Student: What surface of the target does this nanobody cover?

Tutor: A loop, the helix after it and nearby parts of the strands, on a DUF370 domain-containing protein from a Bacillota bacterium. All structures and outcomes here are computed predictions, not measurements.

Student: The target sequence is: MFLHLGGCVVVPLEEVVTIVQIGREASSPDTAAFLKAAEKEGLVMNIAPDQASSATVTTKGVYLSSISAATLSKRARDLAPLRGGPLGATGS

The starting nanobody is: QVQLVESGGGLVQAGGSLRLSCAASGRTSSINYMGWFRQAPGKEREFVAAIRLSGGSTYYADSVKGRFTISRDNAKNTVYLQMNSLKPEDTAVYYCAADDSTIFGAGYAELYDYWGQGTQVTVSS

Structure prediction before any mutation:
Amino acid sequence: MFLHLGGCVVVPLEEVVTIVQIGREASSPDTAAFLKAAEKEGLVMNIAPDQASSATVTTKGVYLSSISAATLSKRARDLAPLRGGPLGATGS
Amino acid sequence: QVQLVESGGGLVQAGGSLRLSCAASGRTSSINYMGWFRQAPGKEREFVAAIRLSGGSTYYADSVKGRFTISRDNAKNTVYLQMNSLKPEDTAVYYCAADDSTIFGAGYAELYDYWGQGTQVTVSS
Repeated sequence: MFLHLGGCVVVPLEEVVTIVQIGREASSPDTAAFLKAAEKEGLVMNIAPDQASSATVTTKGVYLSSISAATLSKRARDLAPLRGGPLGATGS
Repeated sequence: QVQLVESGGGLVQAGGSLRLSCAASGRTSSINYMGWFRQAPGKEREFVAAIRLSGGSTYYADSVKGRFTISRDNAKNTVYLQMNSLKPEDTAVYYCAADDSTIFGAGYAELYDYWGQGTQVTVSS
């Protein structure tokens, strides 16, 4: 199962930790600090320069996408097992 | 490695206007965001406004929306804060801040790497 992030970028759904909204209003200070630290370590792939709406945190890195956190969370839930899957439950 | 110098602070009557400037020097090519924070006596430093240096997207605290405008001069590595309709509660030391992250930290001062020394703004009633 792969989550499509836009720009021909996909990630294995099993690697997705959380999906958060960015760009309009700040996340919690801890979330913003984590994302900034990940960027300084070279772990952030920005596939939507100037237009990032969401951050998808995975076990291998962080992806910035123009697709909203709500949309990506819905996609992740729709890909999960029929029980409604836990992966989409915390996406923002 | 980046130095920020604020100017334009001063004393103004309520309802008046001021324009703050912040000039950046040093390794400015890596800076993605510049903005303003303020701190009144006995209060925590609070976010005022920020601008993305690429593309020019702007961000404002709710308390200043419609009264303050942040802008930049592309040629001089300088940002401005036009402050209109000033109120006594706008009285504070205003700090310029800069960040080299592509992730906007918004109102969280701890996420900005570079700071100026501050300029006092005093709004009399």

Tutor: Numbering is sequential along each chain, with no antibody scheme. The starting design has no reliable docked position.

Student: If the binder carried S101G/L111R, both in CDR3, would it bind more strongly?

Tutor: No, binding is predicted to weaken. Neither version docks convincingly, so contacts can't say why. We keep the starting design.

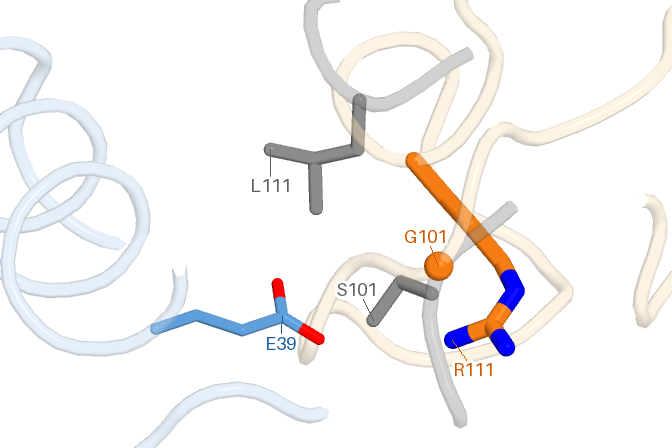
S101G/L111R near target Glu39, with the old binder laid onto the new pose: old side chains gray, new ones orange, target residues blue. Throughout, dashed lines are the polar contacts of just the one model drawn; only those that persist from model to model count as bonds in the text.

Student: Could F104P/G107S, also in CDR3, tighten the hold?

Tutor: Yes, the predicted hold is tighter, and this becomes the current lead. A credible pose appears: Pro104 rests against target Ile22 and Glu25 and shares a backbone hydrogen bond with Ala26. Ser107 bonds to target Glu25 through both backbone and side chain. Proline may stiffen CDR3 while serine adds a hydroxyl, but this round can't divide the credit.

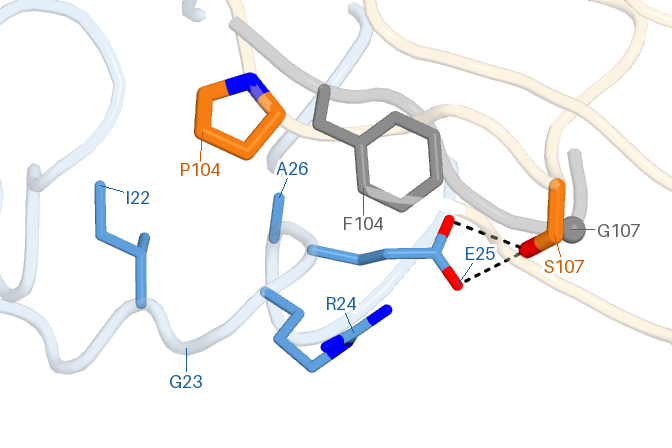
F104P/G107S beside target residues Ile22 through Ala26.

Student: Say we add E110D in CDR3. Gain, loss or no real change?

Tutor: No real change is predicted, so the lead stays. Glu110 only grazes target Pro29 and Lys36, and the shorter Asp makes no lasting contact. Binder Asp113 also loses a salt bridge to target Lys40, apparently at little cost.

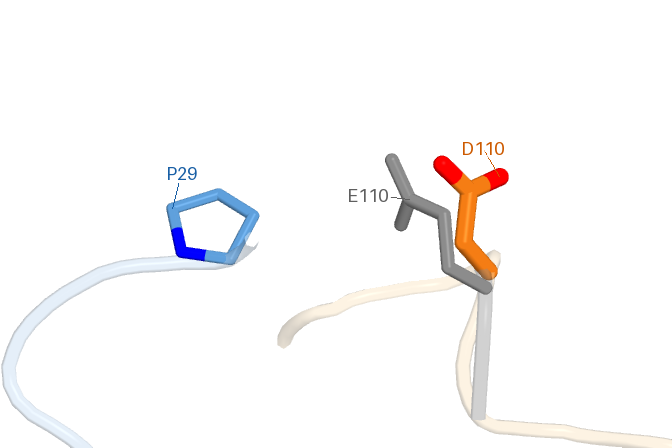
E110D near target Pro29.

Student: Would you expect S54R/L111E to loosen the hold?

Tutor: Yes, it loosens in the model, and we drop the pair. Ser54 in CDR2 had hydrogen-bonded to target Asp50, while Leu111 lay against Ala32 and Lys36 on the target helix. Now no dependable pose remains. A charge may suit that greasy contact poorly, though Arg54 could also be responsible.

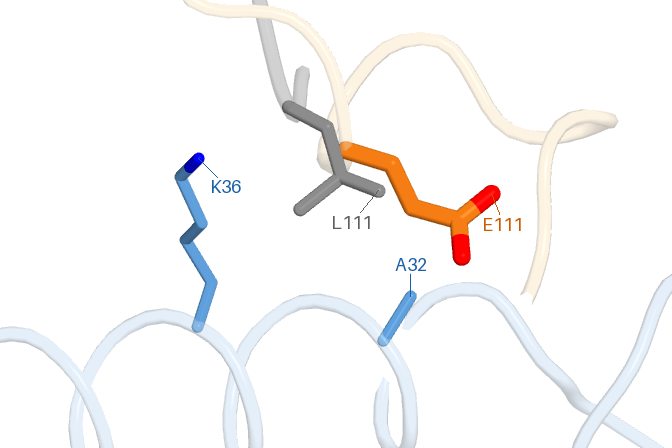
L111E beside target Ala32 and Lys36.

Student: Is Y59S/Y108V something I'd regret ordering?

Tutor: Probably; predicted binding gets far worse, so it is discarded. In the lead, CDR2's Tyr59 lies against target Arg24 and Glu25. CDR3's Tyr108 covers target Ala26, Ser28, Pro29 and Ala32, and hydrogen-bonds to the Ala26 backbone. With both rings replaced by small side chains, docking becomes uncertain.

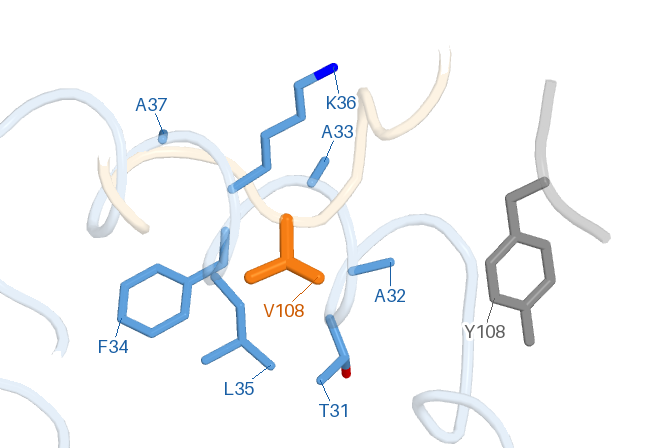
Y108V laid onto the earlier design's pose, with target residues Thr31 through Ala37.

Student: Would A106G in CDR3 strengthen binding?

Tutor: Yes, it is predicted to, and it becomes the lead. Gly106 itself only brushes target Arg24 and Glu25, giving up alanine's backbone bond to Glu25. But binder Arg52 and Ser57 now reach target Gln51, and Ile103 meets target Ala32 while leaving Glu39. Binder Thr58 and Pro104 also each lose a contact. Glycine's flexibility may let the binder settle differently.

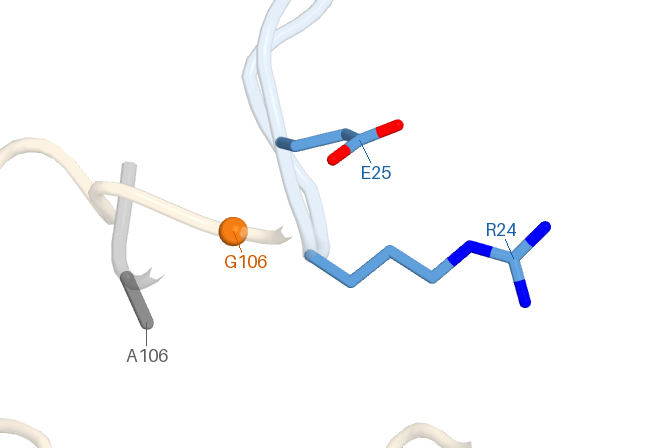
A106G beside target Arg24 and Glu25.

Student: Could Y59F/Y108M give a tighter hold?

Tutor: No, a much looser one is predicted, and the lead stands. Tyr59 had leaned on target Arg24, and Tyr108 had spanned Glu25, Ser28 and Pro29, bonding to the Ala26 and Ser27 backbone. The variant finds no trustworthy pose. Both replacements lack a hydroxyl, so greasy bulk alone seems insufficient at one or both sites.

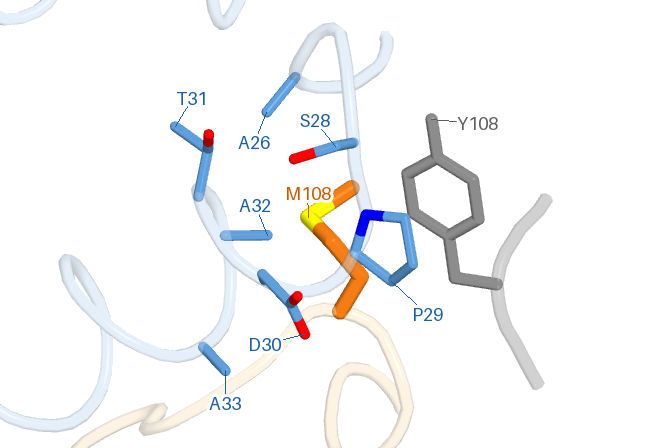
Y108M laid onto the earlier design's pose, with target Ala26 and Ser28 through Ala33.

Student: And Y59H/D100E: gain, loss or no real change?

Tutor: A predicted gain, and we carry both forward. His59 sits against target Arg24 just as tyrosine did, and CDR3's position 100 has no stable contact either way. Binder Ile103 regains target Glu39, but the contacts don't clearly explain the improvement.

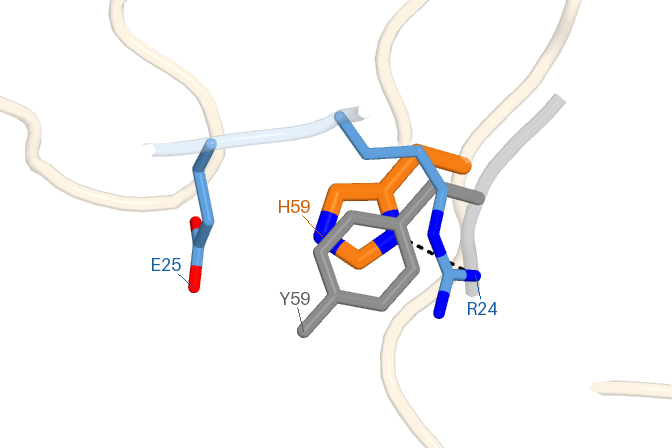
Y59H beside target Arg24 and Glu25.

Student: Would you expect Y108E to loosen the hold?

Tutor: Yes, severely, by prediction, so Tyr108 stays. Glutamate keeps only the contact with target Pro29, losing the rest of the ring's packing and its bonds to the target backbone. Binder Ser107 also lets go of target Glu25, and Arg52 of Gln51. Repulsion from Glu25 may compound the loss of the ring.

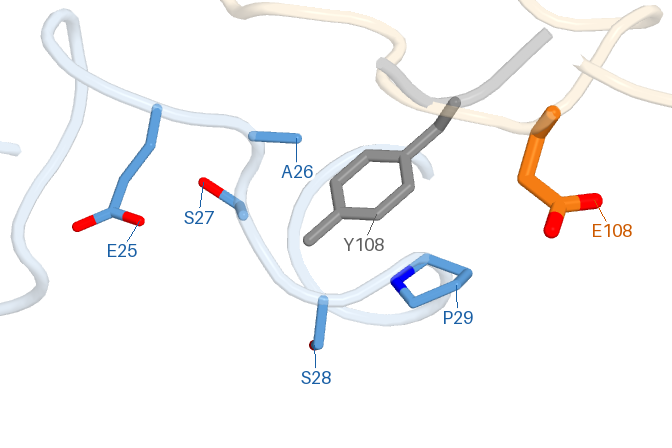
Y108E beside target residues Glu25 through Pro29.

Student: Would I regret ordering P104F?

Tutor: Probably; modelled binding is far worse, and we keep proline. Both residues touch target Arg24, but with phenylalanine, binder Ser107 loses its bonds to target Glu25 and Arg52 leaves Gln51. That suggests proline matters for shaping CDR3.

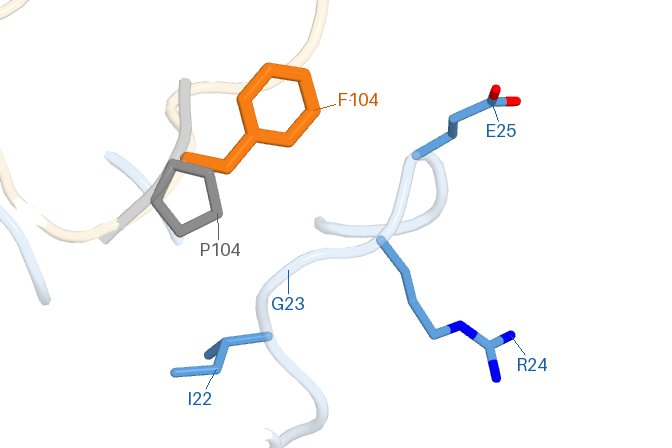
P104F beside target residues Ile22 through Glu25.

Student: If the binder carried T102I in CDR3, would binding get stronger?

Tutor: Yes, stronger in the prediction, making it the lead. Threonine's side-chain hydrogen bond to target Glu39 goes, but the backbone bond stays, and isoleucine reaches Asn46 and Leu64 on the target's strands. Binder Tyr108 adds a bond to the target's Ser28 backbone. The extra nonpolar packing seems to outweigh the lost hydroxyl.

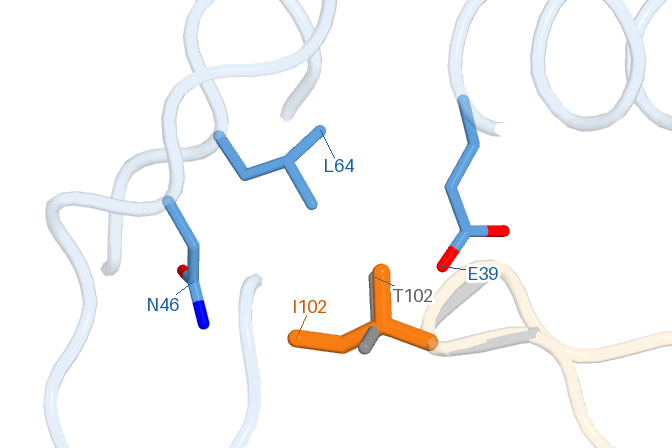
T102I among target Glu39, Asn46 and Leu64.

Student: Could N32Y/H59Y tighten the hold?

Tutor: No, the predicted hold stays similar, and the lead is unchanged. Binder position 32, in CDR1, has no persistent contact before or after. Tyr59 keeps target Arg24 and adds a hydrogen bond to Gln51, while binder Ile102 slips off target Leu64. Those shifts may cancel.

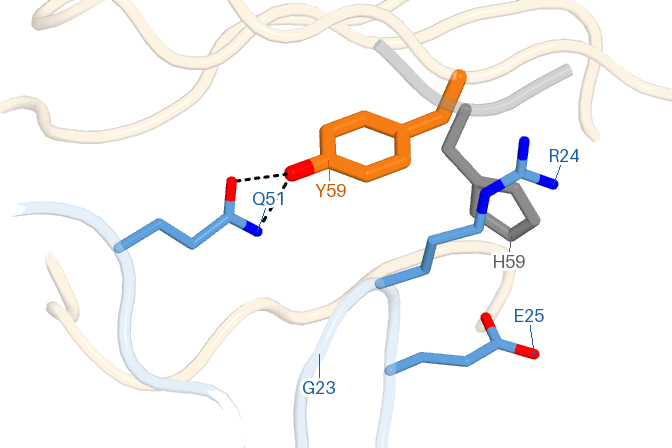
H59Y near target Gly23, Arg24, Glu25 and Gln51.

Student: Say we try N32Y/G105A. Gain, loss or no real change?

Tutor: A computed gain, and both join the lead. Binder Tyr32 again stays clear of the target. In CDR3, Gly105 skimmed target Lys36, and alanine skims Glu25 too. Such light contacts explain little. Alanine might steady the loop, but neither mutation is tested alone.

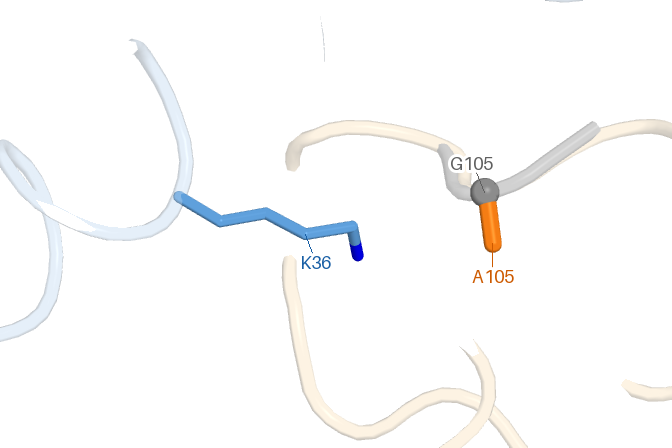
G105A near target Lys36.

Student: Would you expect Y108K to loosen the hold?

Tutor: Yes, the predicted loss is large, so we reject it. Lysine forms a salt bridge with target Glu25 and keeps Ala26 and Pro29, but loses the bonds to the Ser27 and Ser28 backbone. Binder Leu111 also comes off target Ala32 and Ala33. A complementary charge apparently can't replace tyrosine's broad ring and hydroxyl.

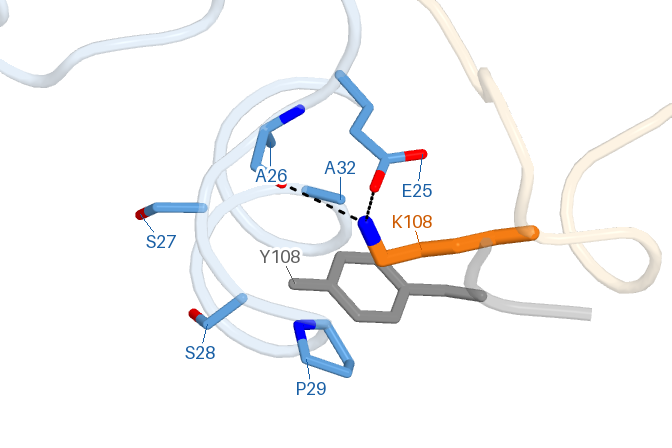
Y108K beside target residues Glu25 through Pro29, and Ala32.

Student: Is R52L/S107L an order I'd regret?

Tutor: Probably; expected binding is far worse, and the lead stays. Leu52 in CDR2 keeps target Gln51 and adds Asp50, but Leu107 trades serine's two bonds to Glu25 for a faint touch on Arg24. Binder Ile102, Pro104 and Tyr108 also lose contacts. The missing serine bonds are a plausible cause, though Leu52 may contribute.

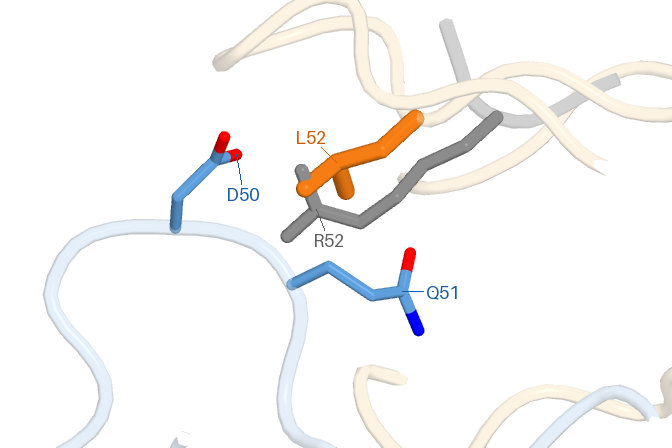
R52L beside target Asp50 and Gln51.

Student: Would P104H make binding stronger?

Tutor: No, it is predicted to weaken sharply, so proline stays. Histidine still meets target Arg24, and binder Tyr108 gains a bond to Glu25, but binder Arg52 and Ser57 both lose target Gln51. As with phenylalanine, the damage appears elsewhere, again suggesting a change in loop shape.

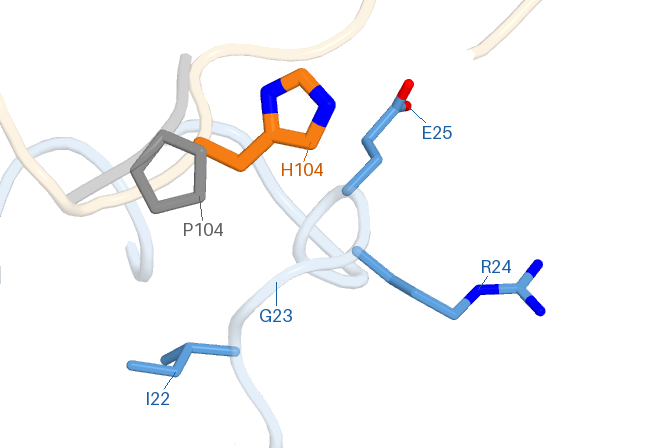
P104H beside target residues Ile22 through Glu25.

Student: Which design comes out best?

Tutor: The one carrying N32Y/Y59H/D100E/T102I/F104P/G105A/A106G/G107S. It has a confidently modelled interface and is predicted to bind far better than the start.

Its sequence is: QVQLVESGGGLVQAGGSLRLSCAASGRTSSIYYMGWFRQAPGKEREFVAAIRLSGGSTHYADSVKGRFTISRDNAKNTVYLQMNSLKPEDTAVYYCAADESIIPAGSYAELYDYWGQGTQVTVSS

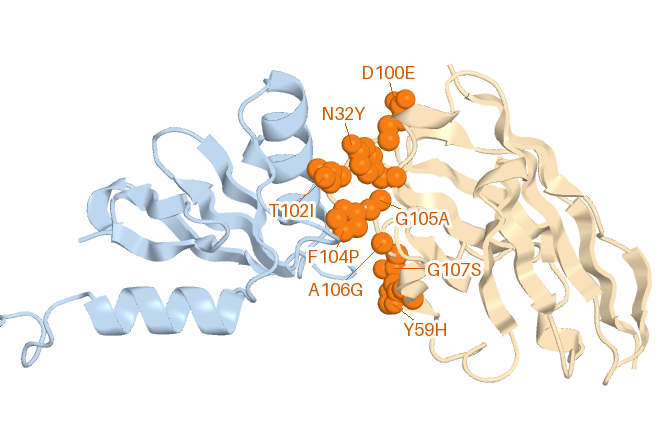
The final complex, with the target pale blue, the binder pale orange and side chains that differ from the start as orange spheres.

Student: So what does this target want from a binder?

Tutor: The predictions favor a CDR3 that grips both loop and helix. On the target loop, they favor Tyr108 covering Pro29 and bonding to the backbone of Ala26 through Ser28, a small polar Ser107 for Glu25, and rigid Pro104 by Arg24, with flexible Gly106 between them.

Along the target's helix and strands, they favor nonpolar side chains: Ile102 against Asn46 and Leu64, Ile103 against Leu35, Lys36 and Leu64, and Leu111 against Ala32, Ala33 and Lys36. Binder Asp99 supplies a salt bridge to target Lys36, and Ser101 bonds to Lys36 and Glu39, though Asp99, Ser101, Ile103 and Leu111 are never varied alone. In CDR2, Arg52 and Ser57 meet target Gln51, and histidine or tyrosine at 59 lies against Arg24.

The predictions argue against replacing Tyr108, even with a complementary charge, or putting an aromatic ring at 104. More tentatively, since these come from paired mutations, they disfavor a charge at 111 and a bulky, greasy residue at 107.